# Fitting a minibinder to Immunity protein 50

A tryptophan on a loop of the target was the landmark of this site, with phenylalanine-rich strands beside it and an acidic loop farther along. The target was Immunity protein 50 of a polymorphic toxin system, from Bacillales, and the binder was an 84-residue helical miniprotein. Structures and binding effects alike were computed, never measured.

The target sequence, possibly one domain of the protein: MKSYKFETTNEYFDYLDFHDCFVEKIQVENERIIIDFEYIYISEQHPLNPYKVAKSTGQCRMTFNEVAFSKAFLYVDLNPVLISDLEEEEEDEKESEFEEKQVLLTDLEEMEFLTFKEKRVENDCFIFEMFGLDWRTTQGFCGLRIHAKNFTLQWNELTDDAWYVGWDNQE

The starting binder: RLSREEREQVHPFLRALVDIMDRFSGSSGGRHLSDDGLAALARLYQRYRQASDSLSDRVRRVIRRAFRFVAVQFGVDDRFFRRR

Co-folded model of the target and the binder:
Amino acid sequence: MKSYKFETTNEYFDYLDFHDCFVEKIQVENERIIIDFEYIYISEQHPLNPYKVAKSTGQCRMTFNEVAFSKAFLYVDLNPVLISDLEEEEEDEKESEFEEKQVLLTDLEEMEFLTFKEKRVENDCFIFEMFGLDWRTTQGFCGLRIHAKNFTLQWNELTDDAWYVGWDNQE
Amino acid sequence: RLSREEREQVHPFLRALVDIMDRFSGSSGGRHLSDDGLAALARLYQRYRQASDSLSDRVRRVIRRAFRFVAVQFGVDDRFFRRR
Repeated sequence: MKSYKFETTNEYFDYLDFHDCFVEKIQVENERIIIDFEYIYISEQHPLNPYKVAKSTGQCRMTFNEVAFSKAFLYVDLNPVLISDLEEEEEDEKESEFEEKQVLLTDLEEMEFLTFKEKRVENDCFIFEMFGLDWRTTQGFCGLRIHAKNFTLQWNELTDDAWYVGWDNQE
Repeated sequence: RLSREEREQVHPFLRALVDIMDRFSGSSGGRHLSDDGLAALARLYQRYRQASDSLSDRVRRVIRRAFRFVAVQFGVDDRFFRRR
């Protein structure tokens, strides 16, 4: 059940697409963070995708290795969110904007990834920044920042064509 | 808390906002939207306004909060949205 046939790393980060992908579970160990997704998309340019179009995986597992730092947070609006009839003078009294409220990494289970960026830093390590939607509580933006040596991504099968496939010129 | 239908109503706007932030946050180092980004944001807000009568109060609150978040991130004047 937790055995995976295929494995890649963030060496192929540009060919892994986490946009709109749903997090099912997060597990935290001392130096490892494990994120299970419902699926992600693997580009046709990835060496382990034998197809001519991007494909969905099934359930897959991303593992961050040698984690030096992590932070999970929700963006909290410190002023009430008001509908289009809002009066401006009332808002002026509470100009406090958005605050990052730190939460546990596992509090981000059921988030949906919207962006995922990596930045290589000194000593052959990476800063990973993930930004998404917290469907469980706030229904708003949330984020996850991880400093780690790398990540691995493991899956068993490629299934459906990605809905955003933009290679009409081959048909 | 949001139903599946409500998430489907919210998601297109929030995704488009993220796309604007990613695509137009400026090759010049990032705290400002380009003119194209501001135009895209304005067009997206107009589409929200045109759809908003058919949306519940909960859905409208979520979407407007997301617009305010983007405005704060890029220093966009709050009046930008009120004039539309």

The binder met the site mainly through helices 1 and 3. Each mutant was compared with the parent sequence, meaning the best design up to that point.

## 1. F69L

The predicted binding outcome for F69L, against the parent sequence, was a large loss. Binder Phe69, on helix 3, had nestled among target Tyr75, Phe98, Phe131 and Phe141. With leucine, no reliable complex emerged, suggesting that this aromatic pocket needed a broad, flat ring.

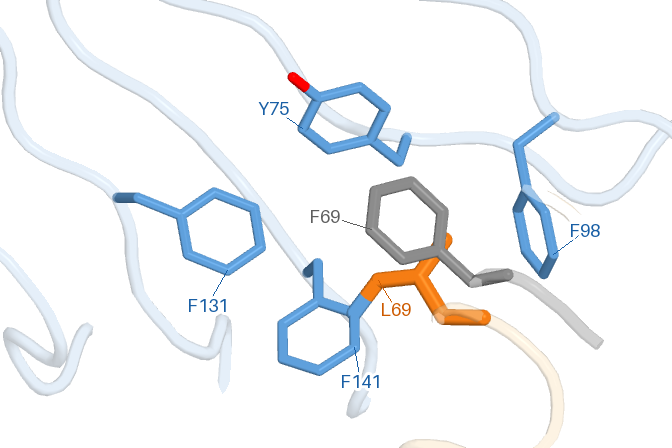
F69L beside target Tyr75, Phe98, Phe131 and Phe141, with the old side chain gray, the new one orange and target residues blue. In every panel, a dashed line is a polar contact in that particular model; the text counts only contacts that most of the models share.

## 2. D22E and V72A

Per the model, D22E with V72A probably boosted affinity. On binder helix 1, Glu22 lay against target Thr115, where aspartate had paired with Lys117. On helix 3, Ala72 kept the contact with target Phe98 and added Ser96, perhaps because a smaller side chain allowed a closer approach. Neither mutation could be credited alone, and both were carried forward.

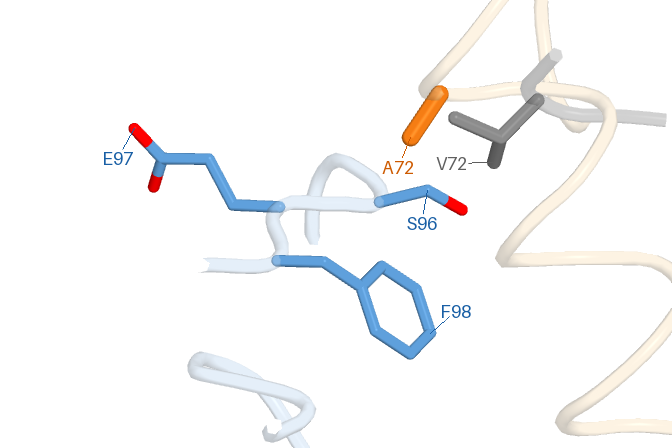
V72A with target Ser96, Glu97 and Phe98.

## 3. A66T

Introducing A66T sharply decreased predicted affinity. Binder Ala66, on helix 3, had faced target Phe141 in the starting design, and the mutant gave no dependable binding arrangement. Threonine's branch and hydroxyl probably suited this tight, nonpolar spot poorly.

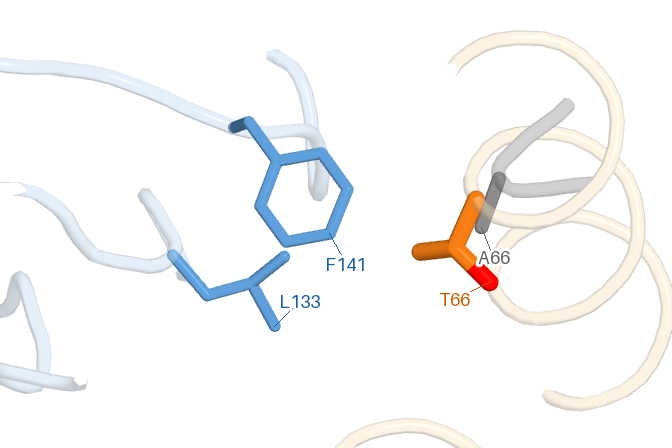
A66T near target Leu133 and Phe141.

## 4. R15M

Mutant R15M showed diminished binding in the prediction. Binder Arg15, on helix 1, had formed a salt bridge with target Asp20 and a hydrogen bond to the Leu114 backbone. Methionine merely rested against His19 and Leu114, and binder Arg1 left target Arg136. Which change mattered was unclear.

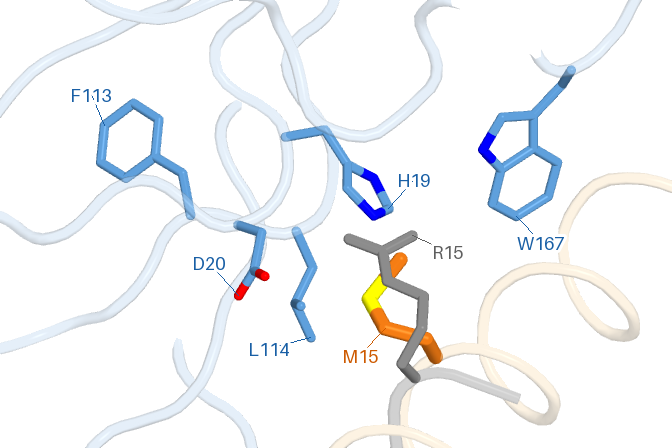
R15M among target His19, Asp20, Phe113, Leu114 and Trp167.

## 5. R15M and F69V

For R15M with F69V, the computed outcome was a large loss. No convincing complex formed, so there were no new contacts to read. R15M alone had cost less, which pointed to the binder's Val69: like leucine, it probably could not fill the target's aromatic pocket.

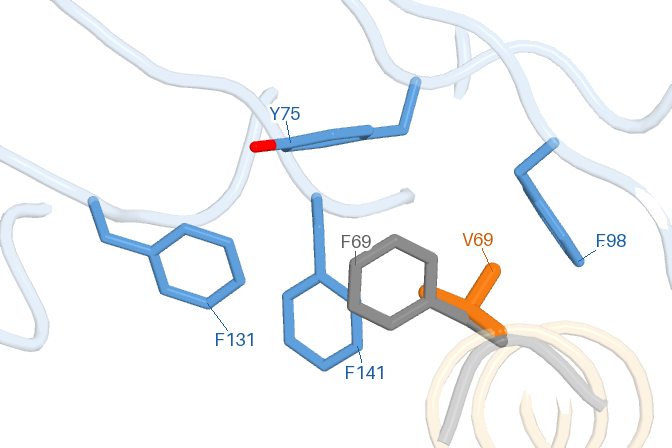
F69V, laid onto the earlier design's pose, with target Tyr75, Phe98, Phe131 and Phe141.

## 6. H11S

According to the model, H11S probably lowered affinity. Binder His11, on helix 1, had hydrogen-bonded to target Glu112 and leaned on Trp135. Serine made no lasting contact. It could also donate a hydrogen bond, but apparently lacked histidine's reach and ring surface.

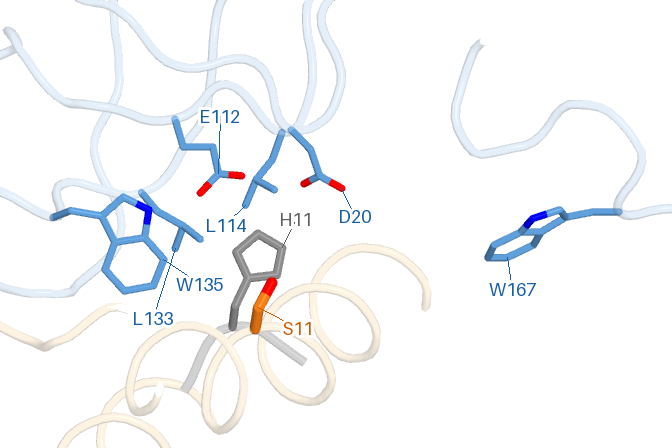
H11S near target Asp20, Glu112 and Trp135.

## 7. R65M and R68S

Introducing R65M and R68S greatly decreased predicted affinity. On helix 3, binder Arg65 had hydrogen-bonded to the backbone of target Thr138 and Gln139, while Arg68 had paired with Asp77 and bonded to the Asn79 backbone. Met65 lay against target Gly140, Ser68 only grazed Ile83 and Phe98, and the binder shifted. The arginines seemed to help hold it in register, though their shares could not be separated.

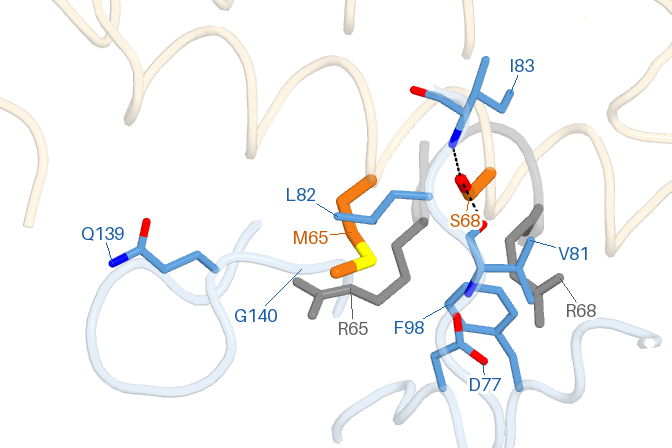
R65M and R68S with target Asp77, Ile83, Phe98, Gln139 and Gly140.

## 8. R60Q

Mutant R60Q roughly preserved predicted binding. Neither arginine nor glutamine at this position on binder helix 3 made a persistent target contact, so there was probably little to lose or gain. The parent sequence stayed.

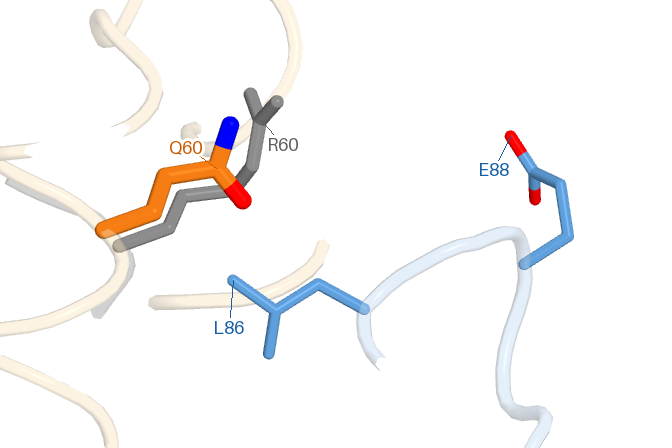
R60Q with target Leu86 and Glu88.

## 9. R64E

The predicted outcome for R64E was a large gain. Binder Arg64, on helix 3, had only brushed target Ile83, Glu87, Glu89 and Glu91. Glu64 settled against Leu82 and Ile83 and hydrogen-bonded to the Ile83 backbone, while binder Arg61, Arg68 and Phe81 gained contacts with the same stretch.

An acid beside an acidic loop might have seemed unpromising. But a carboxylate can accept a hydrogen bond from a backbone amide at the start of a helix, and that local fit apparently outweighed the overall charge. R64E joined the parent sequence.

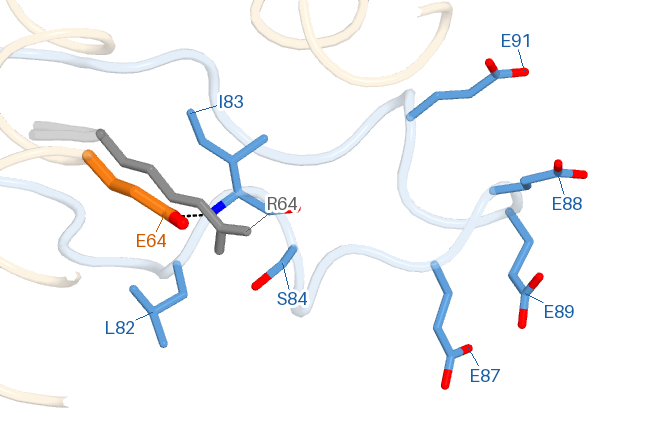
R64E with target Leu82, Ile83, Ser84 and neighbouring glutamates.

## 10. L14F

Per the model, L14F probably boosted affinity. Binder Leu14, on helix 1, had touched target Leu133 and Phe141. Phenylalanine kept both and also covered Gly140, where the absence of a side chain plausibly left room for a ring. Although binder Ala66 drew away from target Phe141, L14F was carried forward.

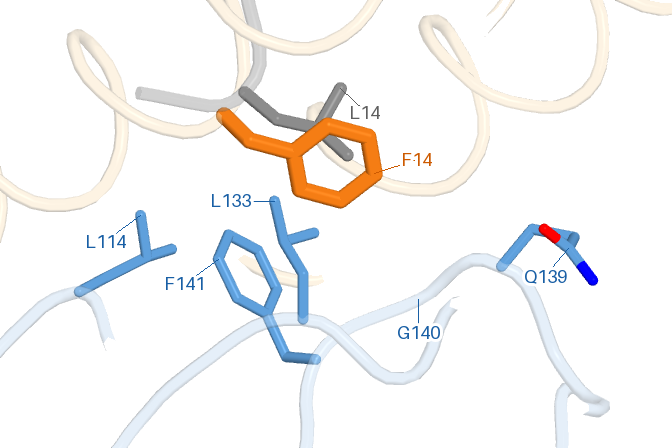
L14F over target Leu133, Gly140 and Phe141.

## 11. L2P and R82L

Introducing L2P and R82L, in the binder's terminal loops, steeply decreased predicted affinity. Leu2 had rested on target Gln139, whereas Pro2 lay against Phe22 and Trp135. Leu82 touched target Leu86, Glu87 and Glu88 but lacked arginine's hydrogen bond to the Glu87 backbone. Binder His11 also lost a bond to target Asp20. Either mutation might have been responsible.

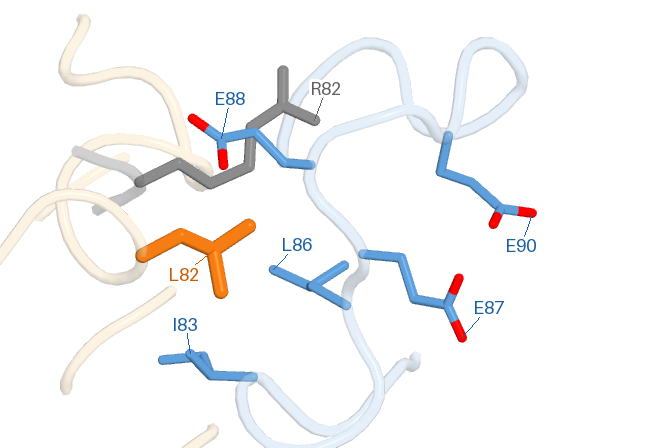
R82L beside target Leu86, Glu87 and Glu88.

## 12. R60E and R68M

The mutant carrying R60E and R68M showed diminished binding in the model. Binder Arg60 had only skimmed target Leu82, and Glu60 made no stable contact. Met68 stayed against target Ile83, Ser96 and Phe98 but gave up the Asp77 salt bridge and the hydrogen bonds to Asn79 and Ser96. That made position 68 the likelier cause.

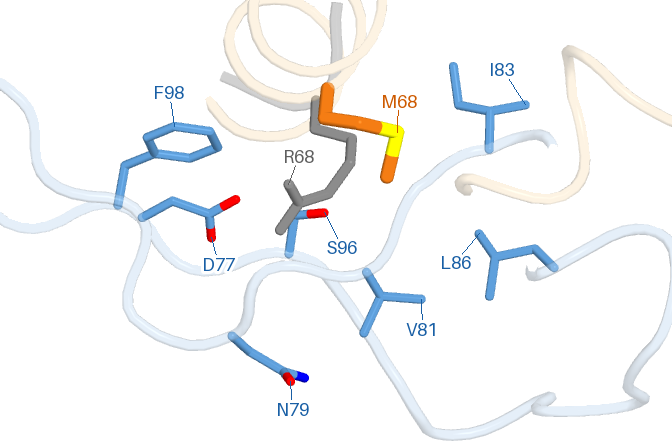
R68M with target Asp77, Asn79, Ile83, Ser96 and Phe98.

## 13. R1G and R15D

The computed outcome for R1G with R15D was a wash, and the parent sequence stayed. Binder Arg1 had paired with target Glu110 but also sat near the positive Arg136; glycine just grazed Gln139. Binder Asp15 replaced the salt bridge to target Asp20 with a like-charge approach.

The contacts did not explain this tolerance. The mutations may have offset each other, but the Arg15 salt bridge was evidently dispensable in this combination.

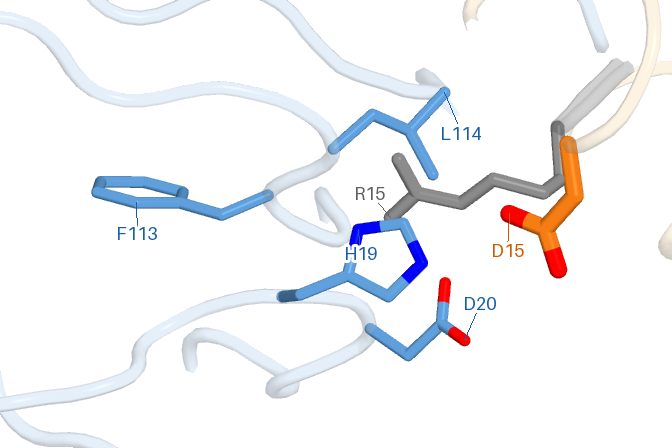
R15D near target His19, Asp20, Phe113 and Leu114.

## 14. R68M

By the model's estimate, R68M alone probably lowered affinity. The binder again lost its polar links to target Asp77, Asn79 and Ser96, and binder Asp78 let go of Ser96 too. Methionine supplied a similar nonpolar stem, so arginine's charged, hydrogen-bonding tip was likely the missing piece.

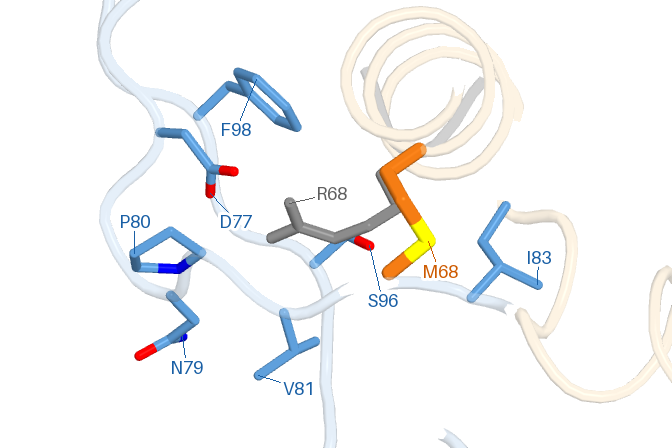
R68M, without R60E, among target Asp77, Asn79, Val81, Ser96 and Phe98.

## 15. A66T

Introducing A66T into the current parent sequence decreased predicted affinity, though less severely than before. Binder Ala66 had been only lightly touching target Phe141. Threonine made fuller contact, but binder Phe69 lost target Phe131. The added bulk may have disturbed the neighbouring ring's seat.

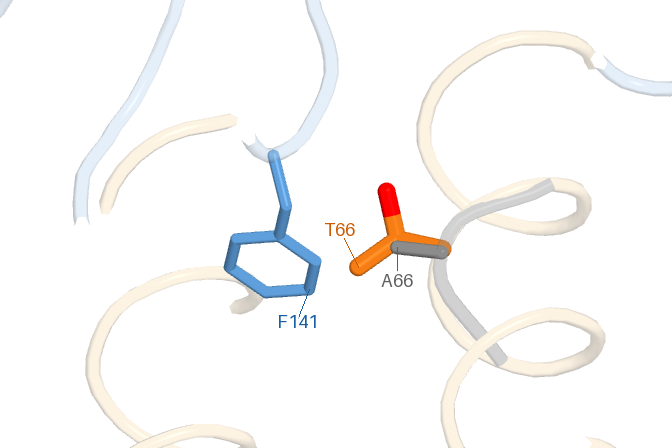
A66T beside target Phe141.

## 16. L2P

Mutant L2P showed greatly diminished binding in the prediction, even without R82L. Binder position 2 again moved from target Gln139 to Phe22 and Trp135. Binder Arg7 gained a salt bridge to target Glu38, but His11 lost its bond to Asp20 and Glu22 left Thr115. Proline's rigid backbone probably redirected the N-terminus and unsettled helix 1.

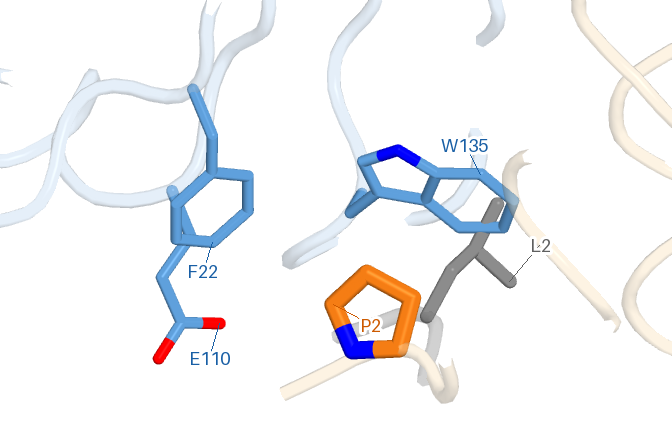
L2P, with the old binder laid onto the new pose, near target Phe22, Glu110 and Trp135.

## What the target wanted from a binder

The best design was mutant 10, carrying L14F, D22E, R64E and V72A. It was predicted to bind far better than the start, with a confidently modelled interface.

Its sequence: RLSREEREQVHPFFRALVDIMERFSGSSGGRHLSDDGLAALARLYQRYRQASDSLSDRVRRVIERAFRFVAAQFGVDDRFFRRR

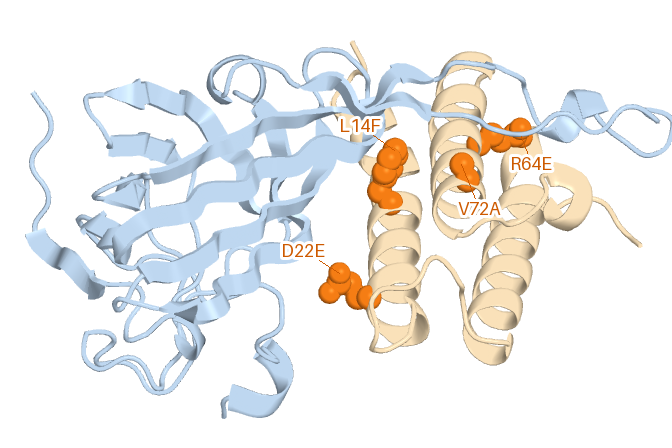
The final complex, with the target pale blue, the binder pale orange and the side chains that differ from the start as orange spheres.

At the centre, the predictions favored aromatic rings: binder Phe69 among target Tyr75, Phe98, Phe131 and Phe141, and binder Phe14 over target Leu133, Gly140 and Phe141. Nearby, binder position 66 did best as a small alanine.

Around that core, they favored polar side chains with the right reach. Binder Glu64 bonded to the backbone of target Ile83 and Ser84, Arg68 engaged target Asp77, Asn79 and Ser96, and His11 reached target Asp20 and Glu112. Binder Arg65, bonded to the target backbone at Thr138 and Gln139, looked useful but was never changed alone. Binder Glu22 and Ala72 were likewise supported only as a pair.

The predictions argued against smaller aliphatic residues at binder position 69, threonine at 66, serine at 11, methionine at 15 or 68, and proline in place of Leu2. Charge alone was a poor guide: the largest predicted gain came from an acid that fitted the backbone beside an acidic loop.